The target is a helix-turn-helix transcriptional regulator from Shewanella, possibly a single domain of the full protein. Its site combines helical stretches with a short loop and mixes charged and hydrophobic side chains. The binder is a nanobody, numbered sequentially along its chain rather than by an antibody scheme.

Target sequence: MIKYNLKELIAKKSSIENRKITLDEVATAAGVNKAAISKMSSNTNYSTTTRTLDALCIYFDCRVEDIIEHVKP

Starting nanobody: QVQLVESGGGLVQAGGSLRLSCAASGLTFSDYTMGWFRQAPGKEREFVAAISVRRTTYYADSVKGRFTISRDNSKNTQYLQMNSLKPEDTAVYYCAALRTLMRTEPKDVEYWGQGTQVTVSS

This is the structural model for those sequences.
């Protein structure tokens, strides 16, 4: 399955910038609604687009492999 | 072949300052997050500071406010200004090339320097 590492990225960015990072801010940056970010963050088998992944890479200053991970059965 | 070469280490009194340099070759320096790690005798190598391609900085809590990281892409060089040095800062300091500020564990380091000794006497 594809796991989203959004909780880890949000925590790291919060630490780097010394402020709370809200799901609303992430959603705005990714160009999606808050519900989509919430489903990704909770790993509820949500499918996203490469456009959303690109926006998240820009927002978090990271690579796509930092956002998604294939988890072996 | 990638080389990261540290300089500027040495012996200094507590409360003193040192400036470390790391010159890089064999890589596209402007594409890397650059960083510093340190290892005291008998301890694990630990993160000290990093600076992203966009010059965003991140520091370990133990050095925040005392150390300043910077980079000069025209010289393929990063710097660590270490002020208000304490005996607990005594370690071998390693230059590191990373892919992102978001992953700063030793296992995330793509290239290591050979290290420079910093010794802070009380």
């Amino acid at each position: 399955m594809i796991k989203y590492n959004l909780k880890e990225l949000i925590a790291k960015k919060s630490s780097i910038e010394n402020r709370k990072i809200t799901l609303d801010e992430v959603a705005t940056a990714a160009g999606v609604n808050k519900a989509a970010i919430s489903k990704m963050s909770s790993n509820t088998n949500y499918s996203t687009t490469t456009r959303t992944l690109d926006a998240l890479c820009i927002y978090f200053d990271c690579r796509v492999e930092d956002i998604i991970e294939h988890v072996k059965p | 072949q990638v080389q990261l070469v540290e300089s500027g280490g040495g012996l200094v009194q507590a409360g003193g300052s040192l400036r470390l340099s790391c010159a890089a070759s064999g890589l596209t320096f402007s594409d890397y997050t650059m960083g510093w790690f340190r290892q005291a005798p008998g301890k694990e190598r630990e993160f000290v500071a990093a600076i992203s391609v966009r010059r965003t900085t991140y520091y370990a809590d133990s050095v925040k406010g005392r150390f300043t990281i910077s980079r000069d892409n025209s010289k393929n060089t990063q710097y660590l200004q270490m002020n208000s040095l304490k005996p607990e800062d005594t370690a071998v300091y390693y230059c590191a090339a990373l892919r992102t500020l978001m992953r700063t564990e030793p296992k995330d380091v793509e290239y290591w320097g050979q290290g420079t000794q910093v010794t802070v006497s009380s």

On the target, helices supply Leu9, Lys12, Lys13, Ser15, Ile16, Cys57, Ile58, Phe60, Glu65 and Asp66, and the loop supplies Asp61, Cys62 and Arg63. The starting nanobody binds mainly through CDR3 in the model, with Met102 resting on the target's Leu9, Lys12 and Lys13. All structures and outcomes here are computational predictions, and none has been measured. Each round mutates the working design, the best one found up to that point.

## Round 1: position 100

With lysine in place of Thr100 in CDR3, the modelled interface deteriorates. The threonine hydrogen-bonds to the backbone of the target's Asp61, whereas the mutant has no reliable pose. A long, charged side chain probably fits poorly so close to the target's main chain.

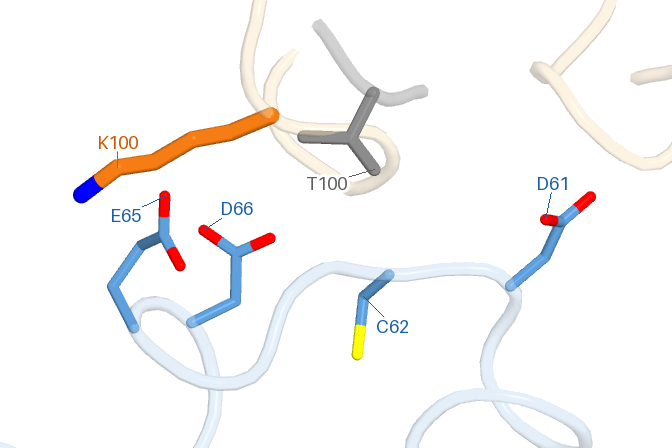
Lysine in place of Thr100 near the target's Asp61, Cys62, Glu65 and Asp66, with the old side chain gray, the new one orange and target residues blue. Dashes in these pictures mark polar contacts in a single prediction; the description keeps to bonds found in a majority of the models.

## Round 2: position 101

Isoleucine in place of Leu101 in CDR3 scores above the starting nanobody and becomes the working design. Both isomers pack against the target's Ile16, but the binder's Arg54 now also lies against the target's Asp61. Isoleucine branches nearer the backbone, which may steady CDR3 and help seat the neighbouring CDR2.

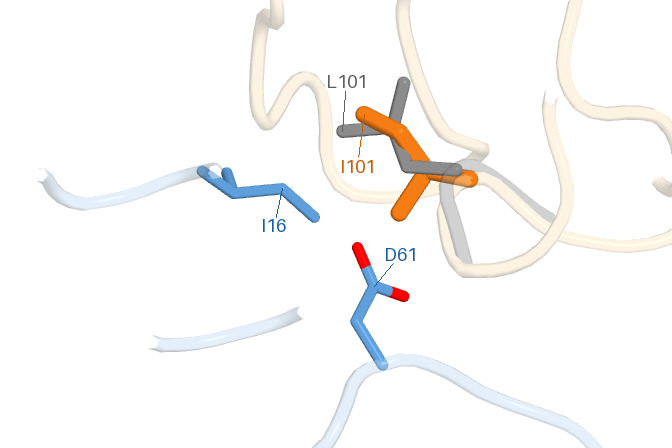
Isoleucine in place of Leu101, with the target's Ile16 and Asp61.

## Round 3: position 52

Arginine in place of Ser52 in CDR2 scores far below the working design. The serine donates a hydrogen bond to the target's Asp61. Arginine could in principle pair with that carboxylate, yet the mutant cannot be placed with confidence, which suggests that size matters more than charge here.

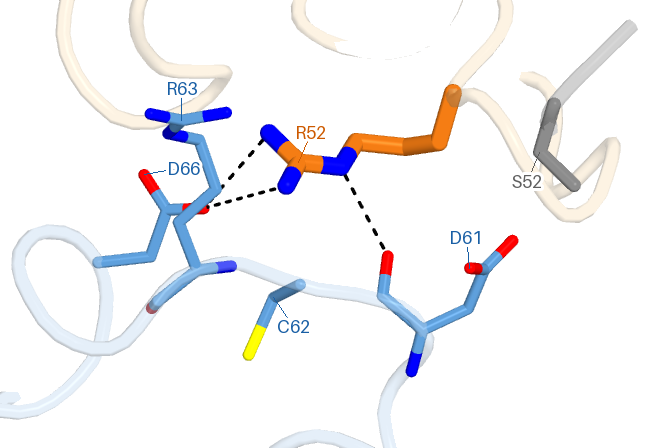
Arginine in place of Ser52, with the target's Asp61, Cys62, Arg63 and Asp66.

## Round 4: position 104

The modelled interface deteriorates sharply with leucine in place of Thr104 in CDR3. Threonine hydrogen-bonds to the target's Lys12, and the leucine mutant has no dependable pose. A purely hydrophobic side chain may be ill suited to this partly polar part of the site.

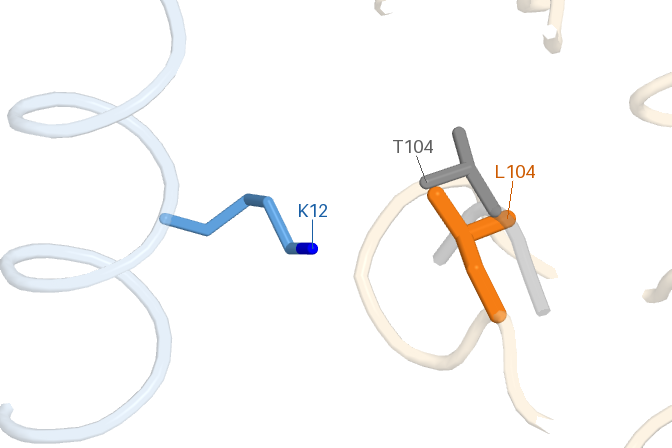
Leucine in place of Thr104, with the target's Lys12.

## Round 5: position 52

Histidine in place of Ser52 scores far below the working design. As with arginine, the serine's bond to the target's Asp61 gives way to an uncertain pose. Histidine can form hydrogen bonds too, so its bulk is the likelier difficulty.

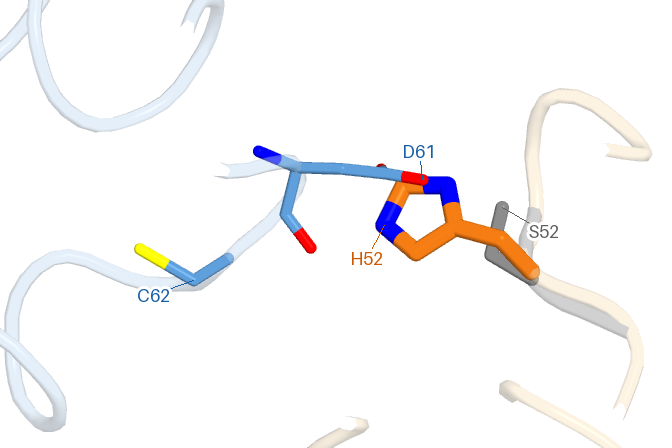
Histidine in place of Ser52, laid onto the earlier design's pose, with the target's Asp61 and Cys62.

## Round 6: position 103

When histidine stands in place of Arg103 in CDR3, the modelled interface deteriorates. Arginine forms a salt bridge with the target's Asp66, which histidine only grazes. Being shorter and mostly uncharged at neutral pH, histidine presumably lacks both the reach and the charge for this pairing.

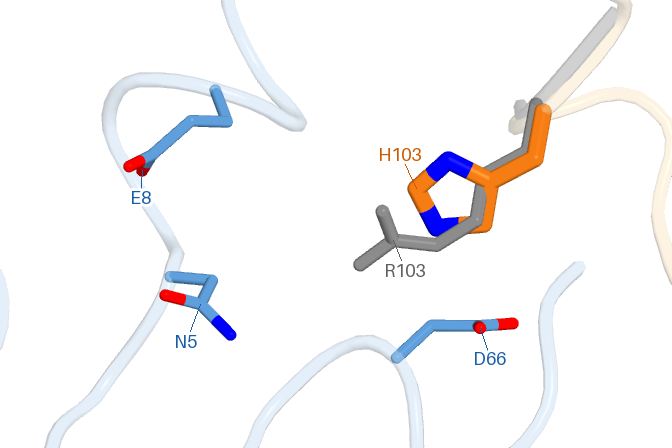
Histidine in place of Arg103, with the target's Asn5, Glu8 and Asp66.

## Round 7: positions 56 and 99

Valine in place of Thr56 in CDR2, together with glutamine in place of Arg99 in CDR3, scores far below the working design. Thr56 only brushes the target's Ile16 and Asp61, while Arg99 packs against the target's Arg63 despite their like charges. The double mutant yields no trustworthy pose, and neither mutation can be singled out as the cause.

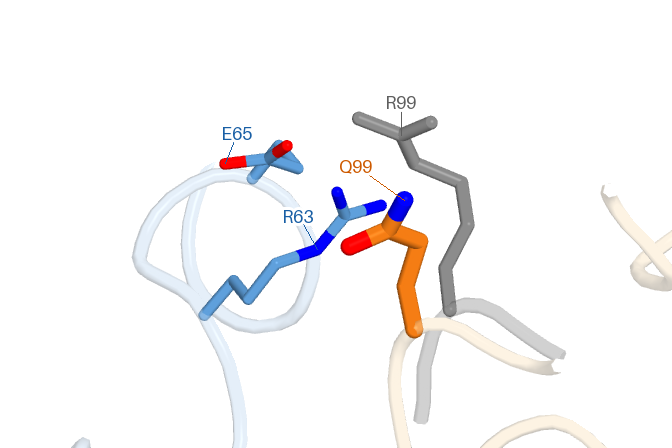
Glutamine in place of Arg99, with the target's Arg63 and Glu65.

## Round 8: position 58

Phenylalanine in place of Tyr58 in CDR2 leaves the modelled interface about level, and tyrosine is retained. The ring still packs against the target's Lys12 and Ile16, but the hydrogen bond to its Ser15 goes with the hydroxyl. That bond appears to contribute little in this pose.

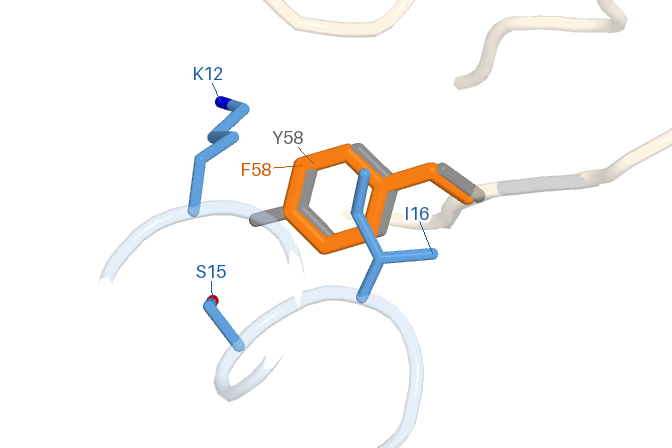
Phenylalanine in place of Tyr58, with the target's Lys12, Ser15 and Ile16.

## Round 9: positions 54 and 99

Lysine in place of Arg54 in CDR2 and aspartate in place of Arg99 together score below the working design. Asp99 turns the like-charge contact with the target's Arg63 into a salt bridge. However, Arg54's packing and salt bridge with the target's Asp61 are lost, as Lys54 makes no stable contact, and the binder's Tyr58 releases the target's Ser15. The losses may outweigh the new ion pair, although the two mutations are not separated.

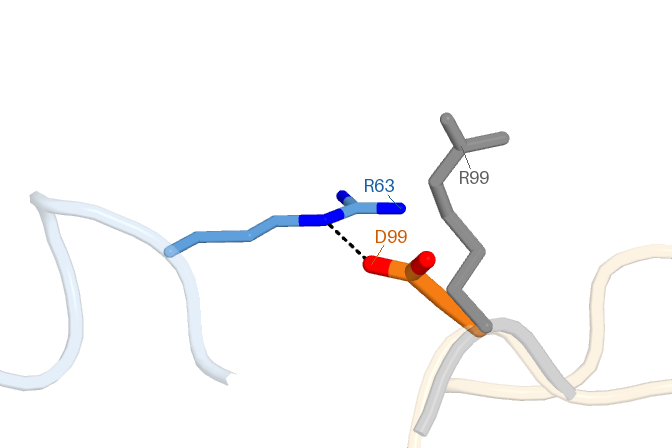
Aspartate in place of Arg99, with the target's Arg63 and the old binder laid onto the new pose.

## Round 10: position 54

With glutamate in place of Arg54, the modelled interface deteriorates greatly. No convincing pose remains. The mutation replaces a salt-bridge partner of the target's Asp61 with another carboxylate, so repulsion probably adds to the cost of the lost contact.

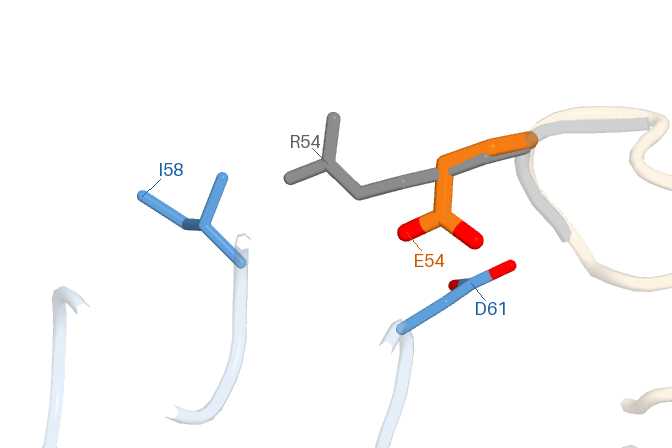
Glutamate in place of Arg54, laid onto the earlier design's pose, with the target's Ile58 and Asp61.

## Round 11: positions 58 and 101

A variant with aspartate in place of Tyr58 and leucine in place of Ile101 scores below the working design. Both original residues pack against the target's Ile16, with Tyr58 also reaching its Lys12 and Ser15, but the variant's pose is unresolved. Losing the ring plausibly hurts, yet leucine already scored below isoleucine in round 2, so aspartate's share is unknown.

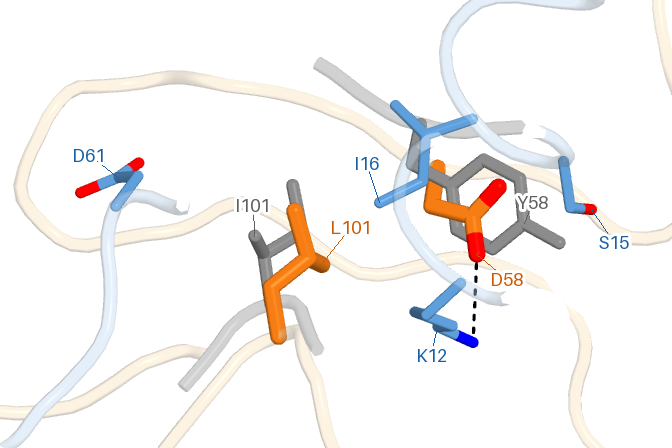
Aspartate in place of Tyr58 and leucine in place of Ile101, with the target's Lys12, Ser15, Ile16 and Asp61.

## Round 12: position 52

Tyrosine in place of Ser52 makes the modelled interface deteriorate. The ring packs against the target's Asp61 instead of hydrogen-bonding to it, and the pose shifts. The binder's Arg54 and Arg55 gain backbone hydrogen bonds to Asp61, and Arg54 meets the target's Ile58. In exchange, the binder's Tyr58, Ile101 and Met102 lose the target's Ser15, Ile16 and Lys12, respectively. All three larger replacements thus suggest that space at position 52 is tight.

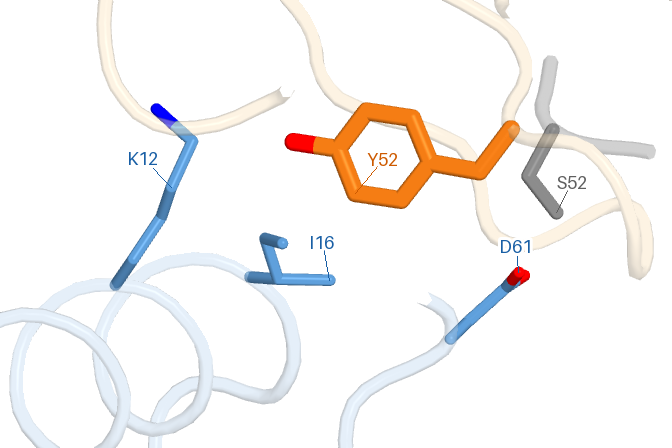
Tyrosine in place of Ser52, with the target's Lys12, Ile16 and Asp61.

## Round 13: position 56

With asparagine in place of Thr56, the modelled interface improves greatly, and the mutation is carried forward. Where threonine made only glancing contact, asparagine packs against the target's Asp61 and hydrogen-bonds to it. The binder's Tyr58 trades its bond with the target's Ser15 for one with Asp61, while its Arg54 bonds to the backbone of the target's Cys62 and its Thr100 to the target's Asp66.

Some packing is lost, between the binder's Ile101 and the target's Ile16 and between the binder's Met102 and the target's Lys13. The longer amide seems to reach the carboxylate well and to anchor a polar network that more than compensates.

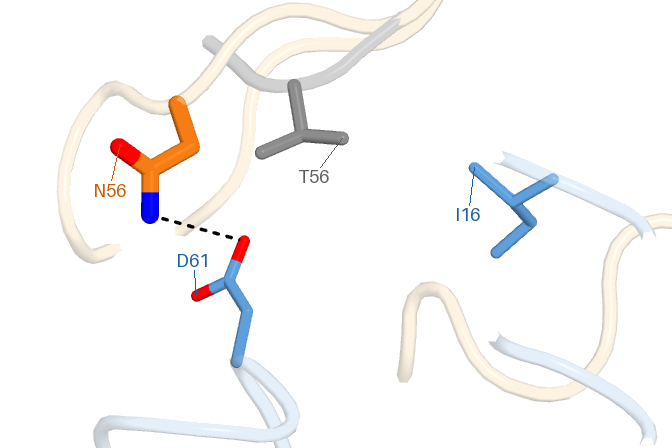
Asparagine in place of Thr56, with the target's Ile16 and Asp61.

## Round 14: position 104

Arginine in place of Thr104 scores about level with the working design and is not adopted. It exchanges the hydrogen bond to the target's Lys12 for packing against its Ile16. The backbone of the binder's Met102 now bonds to Lys12, but the binder's Arg103 comes close to that like charge, so gains and losses may cancel. Threonine's bond is evidently replaceable, and arginine, unlike leucine, offers a polar tip along with its packing surface.

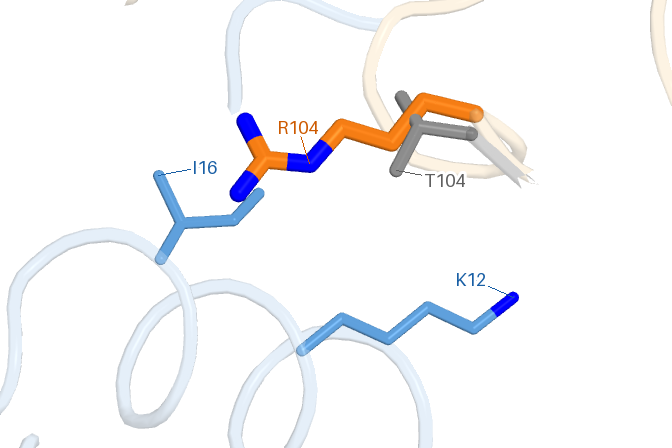
Arginine in place of Thr104, with the target's Lys12 and Ile16.

## Round 15: positions 100 and 104

Serine in place of Thr100, combined with arginine in place of Thr104, scores above the working design, and both are carried forward. Ser100 keeps the hydrogen bond to the target's Asp66 but packs against its Cys62 rather than Asp66. Arg104 again leaves the target's Lys12 for Ile16, and the binder's Met102 backbone bonds to Lys12. The binder's Ile101 regains Ile16, and its Arg99 forms a salt bridge with the target's Glu65.

Since Arg104 alone made little difference, the gain points to serine, either by itself or in concert with the arginine. Dropping a methyl group may let CDR3 settle more closely.

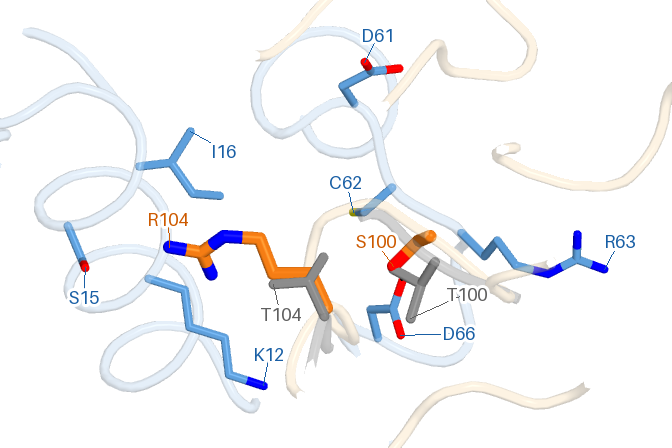
Serine in place of Thr100 and arginine in place of Thr104, with target residues including Lys12, Ile16, Cys62 and Asp66.

## Round 16: position 31

The modelled interface is essentially unchanged with glutamate in place of Asp31 in CDR1, so aspartate stays. Either residue hydrogen-bonds to the target's Arg63 through its own backbone, which probably explains why side-chain length matters little.

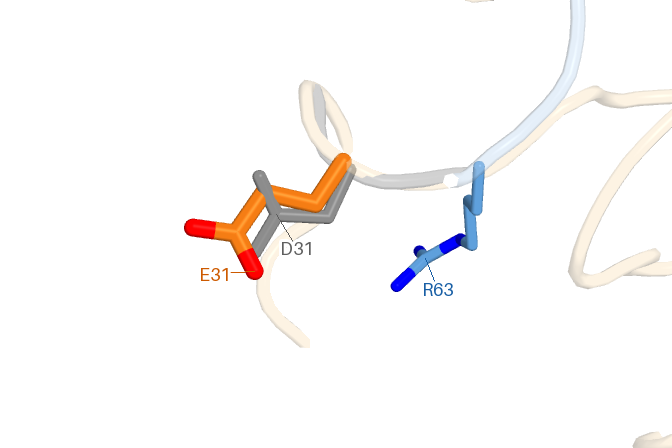
Glutamate in place of Asp31, with the target's Arg63.

## Round 17: position 54

Phenylalanine in place of Arg54 scores below the working design. The ring preserves packing against the target's Ile58 and Asp61, but forms neither the salt bridge to Asp61 nor the hydrogen bond to the target's Cys62 backbone. The binder's Asn56 and Ile101 also stop packing against Asp61. Bulk alone appears unable to replace the guanidinium group.

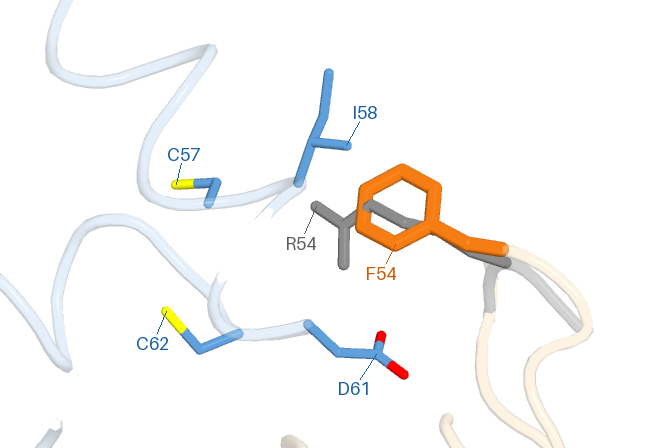
Phenylalanine in place of Arg54, with the target's Cys57, Ile58, Asp61 and Cys62.

## Round 18: position 101

With leucine in place of Ile101, the modelled interface deteriorates sharply. Isoleucine packs against the target's Ile16 and Asp61, whereas leucine scarcely reaches either, and the binder's Arg99 loses its salt bridge with the target's Glu65. In agreement with round 2, side-chain shape seems to matter here beyond hydrophobicity.

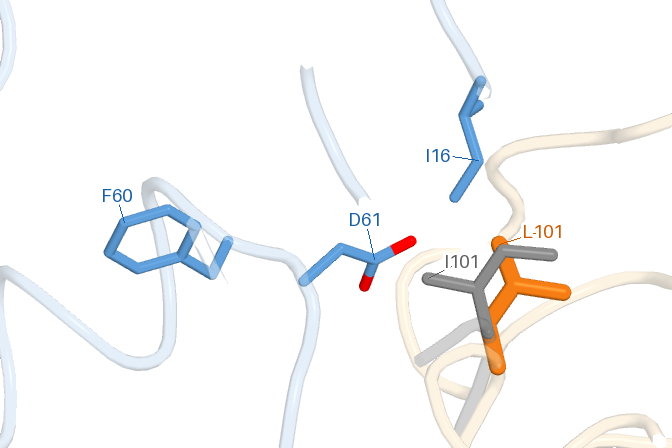
Leucine in place of Ile101, with the target's Ile16, Phe60 and Asp61.

## The final design and what the target favors

The best design is that of round 15, which carries asparagine in place of Thr56, serine in place of Thr100, isoleucine in place of Leu101 and arginine in place of Thr104. It scores far above the starting nanobody, and its interface is predicted with confidence.

Final nanobody: QVQLVESGGGLVQAGGSLRLSCAASGLTFSDYTMGWFRQAPGKEREFVAAISVRRNTYYADSVKGRFTISRDNSKNTQYLQMNSLKPEDTAVYYCAALRSIMRREPKDVEYWGQGTQVTVSS

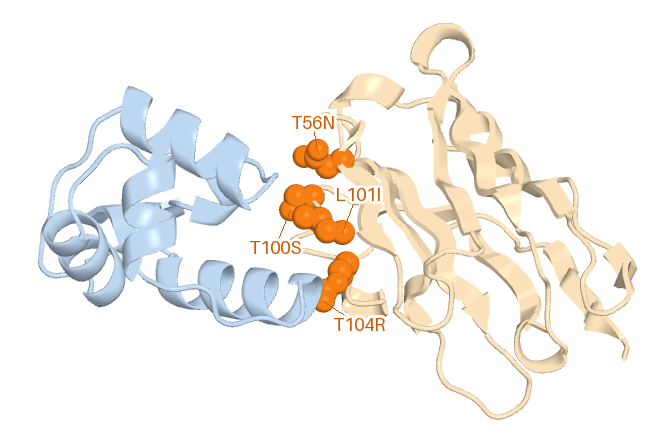
The whole final complex, with the target pale blue, the binder pale orange and the side chains that differ from the start as orange spheres.

The predictions favor a binder that surrounds the target's Asp61 with hydrogen-bond donors from CDR2: a small serine at 52, arginine at 54, asparagine at 56 and tyrosine at 58, whose hydroxyl was tested only before it bonded to Asp61. In CDR3, they favor a small hydroxyl residue at 100 and arginine at 103 for the target's Asp66, and isoleucine at 101 against its Ile16. The binder's Arg99 pairs with the target's Glu65, and its Met102 covers the target's Leu9, Lys12, Lys13, Ile16 and Phe60, although Arg99 was never mutated alone and Met102 not at all. Position 104 accepts threonine or arginine, and position 31 either acidic residue.

The changes predicted to weaken binding are bulk at 52, lysine at 100, leucine at 101 or 104, histidine at 103, and the loss of arginine at 54, especially to a negative charge facing the target's Asp61.